# Swaps in a nanobody against a Buttiauxella serine/threonine protein kinase

Target sequence, possibly a single domain of the kinase: MKAISPHFYQHDFSCPCGCGFADVSKELVALLESIHQHFEQPVQVQQGCCCADFNKSHGGEYASQHLLGTAADITVNAIAADVVADYLESTYPQKYGIGRSASYTHIDVRPVAARWRE

Starting nanobody (VHH) sequence: EVQLVESGGGLVQPGRSLTLSCAASGFTFSDNVMGWYRQAPGKQRELVAAILGENTYYADSVKGRFTISRDNAKNSIYLQMNSLRPEDTALYYCALLPLERGGIASEDNAYWGQGTQVTVSS

Folding the sequences together gives this model.
């Protein structure tokens, strides 16, 4: 088990297929640490990295930022998903993809802002 | 209109190196994934490497041997291929993959170059 930041381990981002793929972006990990610092609550990664084989087998989504290690679907303990998204959008108004869902927040590190609700 | 032009392919001996180049024109670069795919005869096209900003991906079969890079001033991406093996023989394609909601880099809406042949044999 390898810690890659104060609150995150590499396996937190591992592909669901069990292949061990977990090459997560340092920028994404730093962003998740800032979320932890802001809310002072545990951040759980519900979906991190996805290898190409897993992506192809689960809906035909082939290349994605989960493949590049630049995306995560997260929850923050005791904090509503929309509140997490509000923080991210106010803090980073000109970059990142932020997706709102009832039960989790999607974030990806892209150079221009993208916002949506699922 | 988007155009992608690959170059740098050729015939090389095992263990040697090649650098592939892809010059891109006719598009807005802002938040798109760029990548290299390859297709060997009788096989499906496979993703070899991808780049978005400073973030990269490599297929397991090339990790440690291949390096993708980007030169924004030249609107170009490159694939440095070291320690080439006969199994690397394929037609190599440059691709631009539009980023969509959910972080999807869409192969269905991708732009493809014509390809450049790499042949590794003694």
């Amino acid at each position: 088990m390898k810690a890659i930041s104060p609150h995150f381990y590499q396996h937190d981002f591992s592909c669901p297929c069990g292949c061990g793929f977990a090459d997560v972006s340092k920028e994404l990990v730093a962003l998740l640490e800032s979320i932890h610092q802001h809310f002072e609550q545990p951040v759980q990664v519900q979906q991190g990295c996805c290898c190409a084989d897993f992506n192809k087998s689960h809906g035909g989504e082939y290349a994605s930022q989960h493949l590049l290690g630049t995306a995560a679907d997260i929850t923050v303990n005791a904090i509503a998903a929309d509140v997490v998204a509000d923080y991210l959008e106010s803090t980073y108004p000109q970059k990142y993809g932020i997706g709102r869902s009832a039960s989790y927040t999607h974030i990806d590190v892209r150079p221009v802002a993208a916002r949506w609700r699922e | 209109e988007v155009q992608l032009v690959e170059s740098g392919g050729g015939l090389v001996q095992p263990g040697r190196s090649l650098t592939l180049s892809c010059a891109a024109s006719g598009f807005t670069f802002s938040d798109n994934v760029m990548g290299w795919y390859r297709q060997a005869p009788g096989k499906q096209r496979e993703l070899v490497a991808a780049i978005l900003g400073e973030n990269t991906y490599y297929a397991d079969s090339v990790k440690g041997r291949f390096t993708i890079s980007r030169d924004n001033a030249k609107n170009s991406i490159y694939l440095q291929m070291n320690s080439l093996r006969p199994e690397d023989t394929a037609l190599y394609y440059c691709a631009l993959l539009p980023l969509e909601r959910g972080g999807i880099a869409s192969e269905d809406n991708a732009y493809w170059g014509q390809g450049t042949q790499v042949t590794v044999s003694s």

Residues are numbered sequentially along each chain, without an antibody scheme. At the start, the binder's CDR3 loop runs along target E61, Y62, A63 and Q65 and reaches R110 and W116. CDR2 meets target F21, S25, Q65, L67 and T70, while CDR1 lies against L68, P111 and V112.

All structures and binding effects here are computed predictions, not experimental findings. Each step is compared with the working design, the best variant up to that point.

## I104R

Q: May I ask whether I104R is bad news for binding?

A: No, it is predicted to be good news, and the swap enters the working design. In CDR3, both the old isoleucine and the new arginine rest against target E61. A positive side chain is plausibly a better neighbor for that acidic residue than a hydrocarbon.

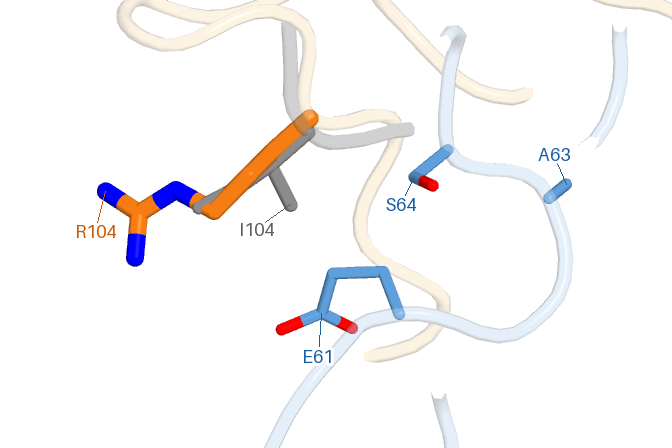
I104R near target E61, A63 and S64, with the old side chain gray, the new one orange and target residues blue. The close-ups each come from a single predicted structure, whose polar contacts are dashed; some don't hold up in repeat predictions, and the text doesn't count them.

## G103E

Q: Suppose someone swaps in G103E. Would that be an upgrade?

A: No, a predicted downgrade, so glycine stays. This CDR3 residue makes a backbone-to-backbone hydrogen bond with target Q65. Glutamate trades it for a hydrogen bond to target H106 and brings its negative charge near target D73. The lost backbone pairing and the repulsion may outweigh the new bond.

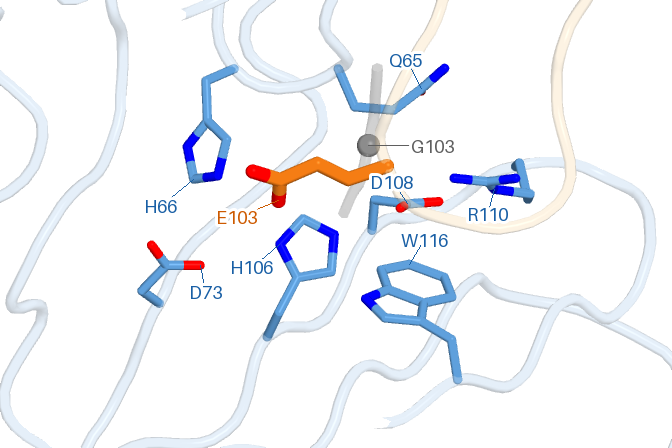
G103E among target residues including Q65, D73 and H106.

## S106K

Q: Is the S106K variant expected to keep, gain or lose binding?

A: It is expected to lose binding and is set aside. Serine and lysine at this CDR3 position both contact target E61, but lysine forms no salt bridge, and binder L47 loses its contact with target Y62. Placing a positive charge near E61 is apparently not enough.

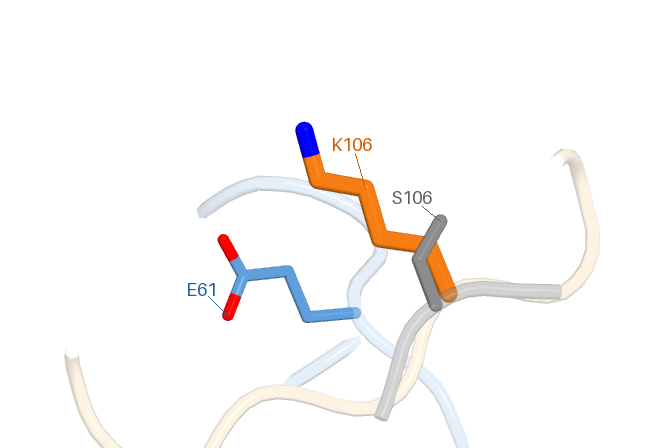
S106K beside target E61.

## Y57G and L99I

Q: How would binding shift if the binder took on Y57G and L99I?

A: It is predicted to weaken sharply, and the pair is dropped. Beforehand, Y57 in CDR2 leans on target L67, and L99 in CDR3 fits against target Q65 and R110. The variant cannot be placed reliably on the target, so no new contacts explain the loss or separate the swaps.

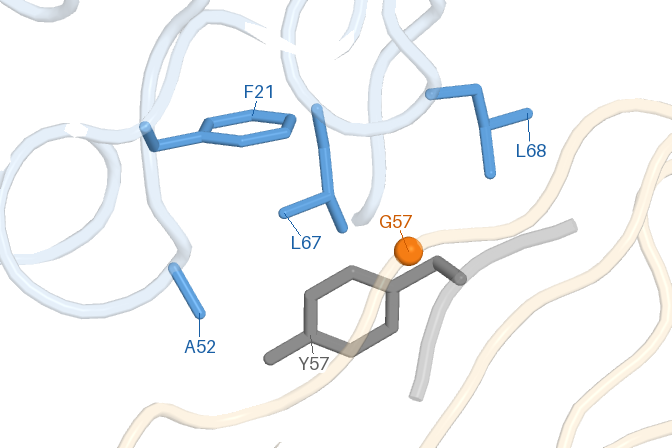
Y57G with target F21, A52, L67 and L68.

## A50L and N55F

Q: Do A50L and N55F together bring a gain of affinity?

A: No, they reduce predicted affinity, and neither CDR2 swap is kept. A50 only grazes target L68, whereas leucine settles against L67. Phenylalanine retains the contacts of N55 with target S25 and T70, but its ring cannot make the hydrogen bond to S25. Binder Y57 gains contacts, while D31, L47 and R104 lose some, suggesting that the added bulk disturbs the fit elsewhere.

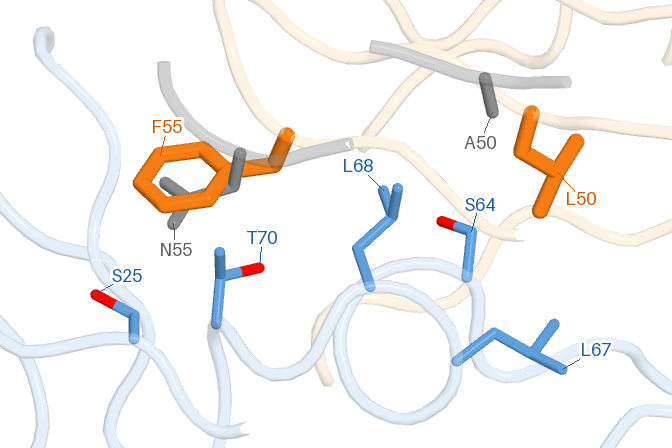
N55F and A50L with target S25, L67, L68 and T70.

## Y57G and L99Q

Q: Is it true that Y57G with L99Q would leave binding unaffected?

A: No, modelled binding drops steeply, and the working design stands. Glycine only brushes target L67 and L68. Glutamine hydrogen-bonds to target Q65 but gives up leucine's packing against Q65 and R110, and binder D60 comes near the like-charged target D53. Losing nonpolar contact at position 99 may matter, though neither swap is tested alone.

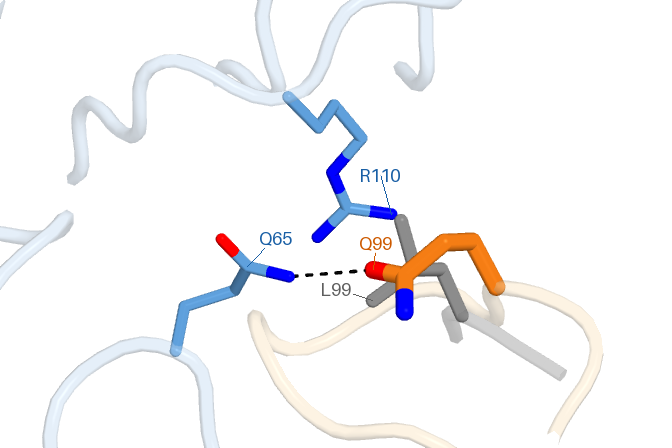
L99Q with target Q65 and R110.

## E100H

Q: If you don't mind my asking, is E100H bad news for binding?

A: Yes, the prediction is very bad news, so E100 remains. This CDR3 glutamate hydrogen-bonds through its backbone to target R110, and the histidine variant yields no trustworthy bound structure. Histidine has the same backbone, so that bond alone does not explain the result. The negative charge may help near the arginine or support the loop's shape.

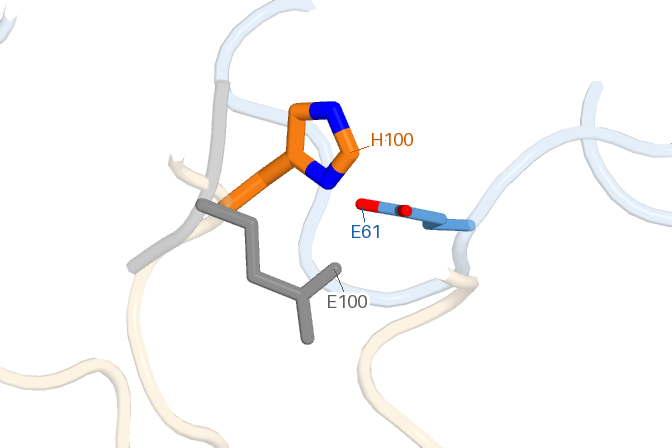
E100H with target E61.

## G53L

Q: Suppose G53L is swapped in. Would binding get an upgrade?

A: No, it is computed to be more of a wash, and is not adopted. This CDR2 glycine has no lasting contact with the target, and leucine merely skims target V109. There seems to be room for a side chain here but little for it to grip.

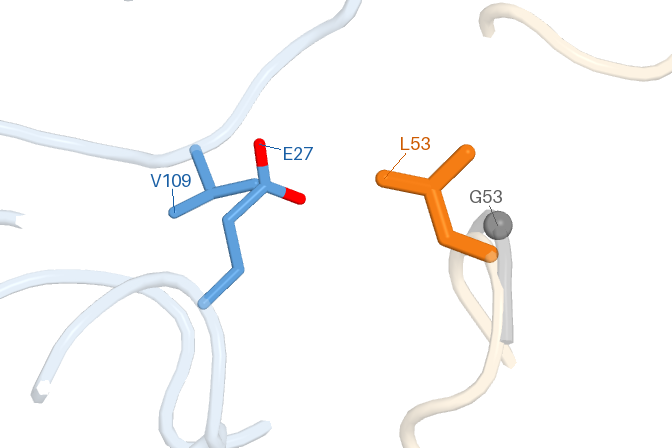
G53L near target E27 and V109.

## D31A and L99T

Q: I would be grateful to learn whether D31A with L99T keeps, gains or loses binding.

A: It is expected to lose a great deal, and both swaps are discarded. In CDR1, D31 touches target P111 and V112, while alanine reaches only V112. Threonine at 99 contacts target S64 and makes a backbone hydrogen bond to R110, but lacks leucine's packing on Q65 and R110. Thinner packing at either position could contribute.

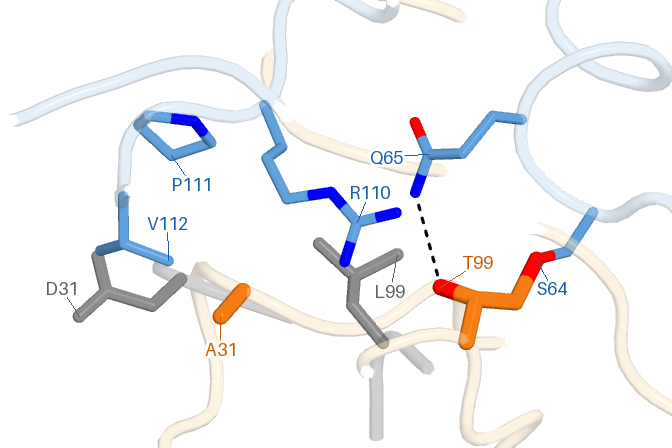
L99T and D31A with target S64, Q65, R110, P111 and V112.

## G103P

Q: How would binding shift with G103P?

A: It is predicted to weaken, so glycine stays again. Proline gains contact with target W116, but the backbone bond to Q65 disappears, and binder R101 loses its own hold on W116. Proline has no amide hydrogen and restricts the backbone. Together with G103E, this suggests that glycine's small size or flexibility allows the pairing with Q65.

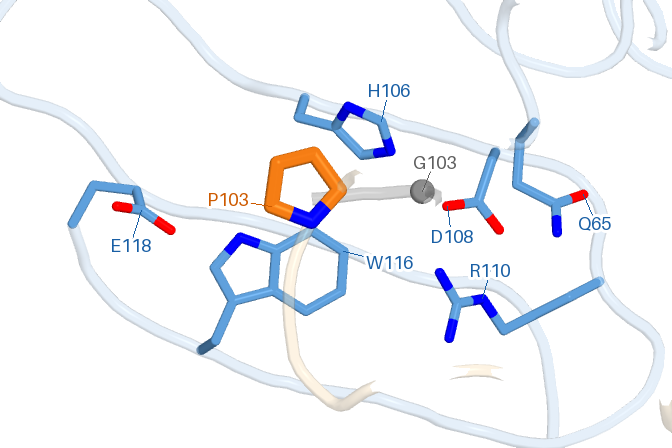
G103P among target residues including Q65, H106 and W116.

## D31M and I51M

Q: Is D31M plus I51M a gain-of-affinity pair?

A: No, predicted affinity falls greatly, and the pair is left behind. Binder D31 lies against target P111 and V112, while I51 in CDR2 hardly reaches L68. With both methionines there is no dependable binding arrangement, so the cause remains open.

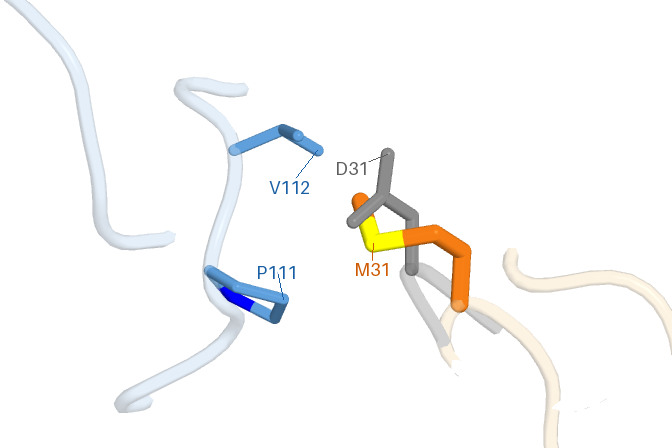
D31M beside target P111 and V112.

## G102N and G103D

Q: Is it true that G102N and G103D would make no difference to binding?

A: No, computed binding drops, and both CDR3 glycines are retained. G102 lightly touches target H66, H106 and W116, whereas asparagine presses against W116 and makes a backbone hydrogen bond to R110. Aspartate at 103 contacts target H106 and W116 and bonds to the backbone of Q65, but the backbone-to-backbone pairing is gone. Its charge also sits near target D108, which may add a penalty.

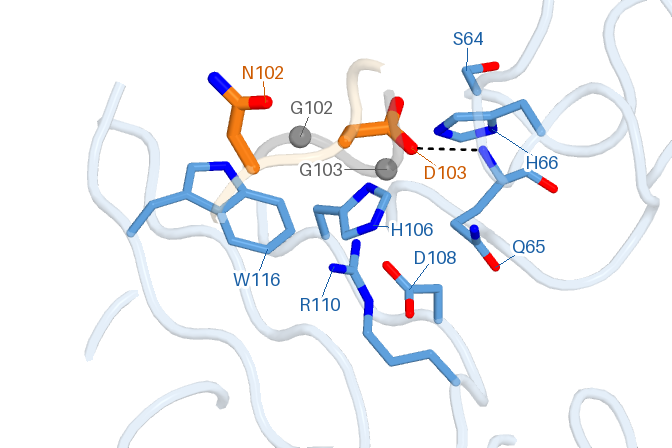
G103D and G102N with target Q65, H106, D108, R110 and W116.

## N55L and S106L

Q: Might I ask whether N55L with S106L is bad news for binding?

A: Yes, a large loss is predicted, and neither swap carries forward. Binder N55 hydrogen-bonds to target S25 and touches T70, while S106 lies against target E61. Leucines may suit these polar surroundings poorly, but the variant's placement is too uncertain to show this or single out either swap.

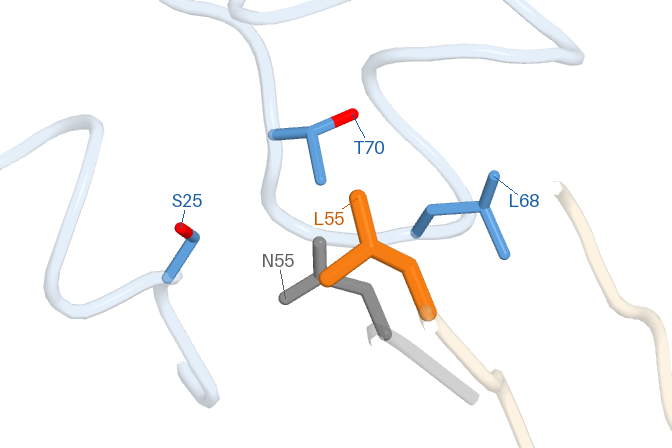
N55L with target S25, L68 and T70.

## S30G and Y57G

Q: Suppose someone swaps in S30G and Y57G. Would that be an upgrade?

A: No, a severe predicted downgrade, so the working design is unchanged. Position 30 in CDR1 stays at the fringe of target P111, and position 57 exchanges firm contact with target L67 for a faint one with L68. The binder shifts on the target: its N55 bonds to target E27, while D31 leaves P111 and R104 leaves E61. Added flexibility in both loops may permit this movement.

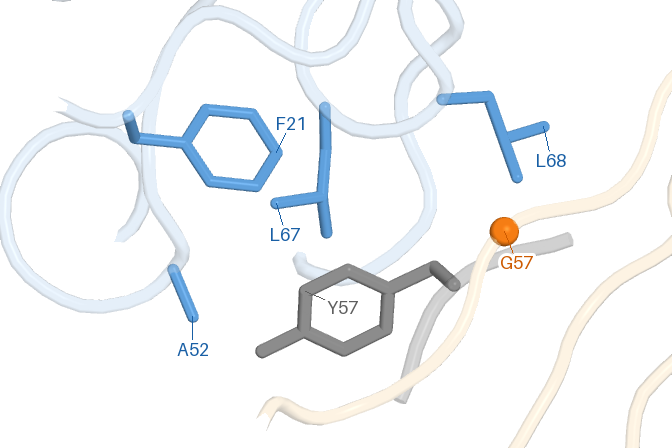
Y57G near target F21, A52, L67 and L68.

## Y57G and D108E

Q: Is a binder with Y57G and D108E expected to keep, gain or lose binding?

A: It is expected to gain a great deal, and both swaps join I104R in the working design. Tyrosine's packing against target L67 gives way to glycine's slight contact with L67 and L68. In CDR3, binder D108 has no steady partner on the target, and the longer glutamate only just reaches E61.

These local contacts do not explain the gain. Elsewhere, binder E46 meets target Y62, L52 meets L68, and A105 pairs its backbone with A63, although binder V33, N55 and R104 lose contacts. The nanobody may be seated better overall. Y57G fares very poorly with its other partners, but without a test of either swap alone, the credit belongs to the pair.

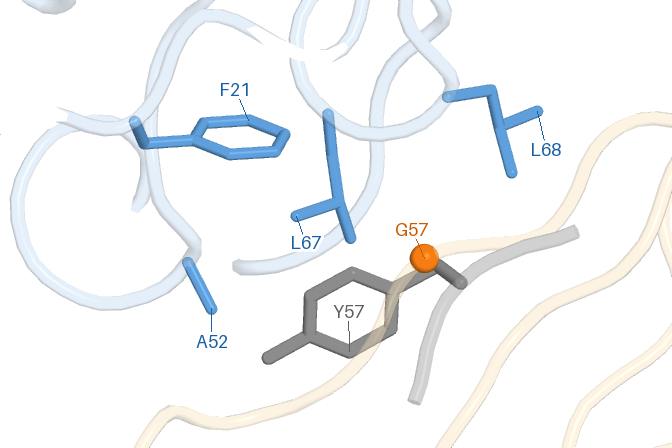
Y57G alongside target F21, A52, L67 and L68.

## Y58F

Q: How would binding shift if the binder took on Y58F?

A: It is predicted to stay about the same, and tyrosine is retained. Either ring at this CDR2 position makes only glancing contact with target L67, with phenylalanine also brushing A52. Binder K63 gains contact with target F21, while R101 loses a salt bridge to target E118. The hydroxyl appears to matter little overall.

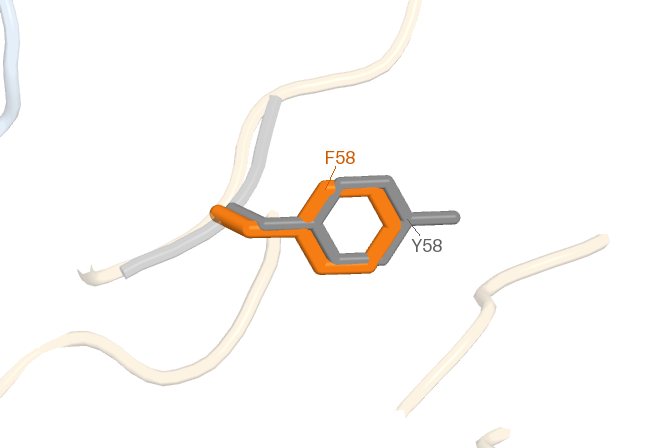
Y58F, with no target residue close enough to be drawn.

## The resulting design

The best design carries Y57G, I104R and D108E. It is predicted to bind far better than the start, and its interface is modelled with confidence.

Final sequence: EVQLVESGGGLVQPGRSLTLSCAASGFTFSDNVMGWYRQAPGKQRELVAAILGENTGYADSVKGRFTISRDNAKNSIYLQMNSLRPEDTALYYCALLPLERGGRASEENAYWGQGTQVTVSS

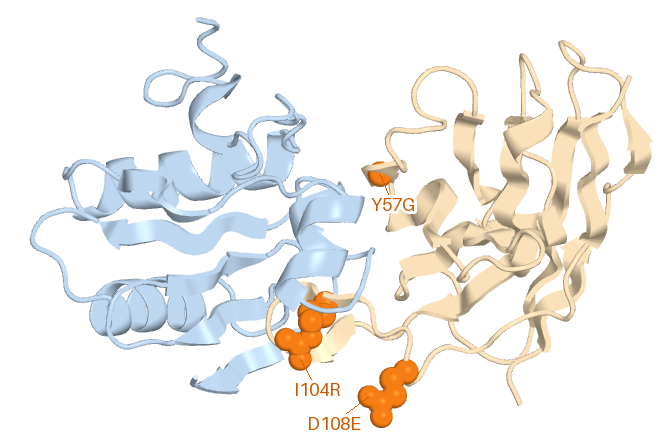
The whole final complex, with the target pale blue, the binder pale orange and side chains that differ from the start as orange spheres.

## What this target wants from a binder

The predictions favor a CDR3 that binds through its backbone, with binder E100 bonded to target R110, G103 to Q65 and A105 to A63. Complementary charges surround these bonds in the final model, where binder R101, R104 and E107 form salt bridges with target E118, E61 and K56, respectively. Arginine at 104 is the only gain traced to a single swap.

Nonpolar packing comes from binder L99 against target Q65 and R110, L52 against Q65 and L68, and framework L47 against Y62. The predictions favor keeping L99 and the polar D31 and N55, though that evidence comes from paired swaps. Glycine at 57 is favored only alongside glutamate at 108, while G53L and Y58F are tolerated without benefit.

The predictions argue against replacing binder G103, whether with proline or with an acid that approaches target D73 or D108. They also favor glutamate over histidine at 100 and a small serine over lysine at 106. Extra contacts alone are a poor guide, since several variants add them and still lose predicted binding.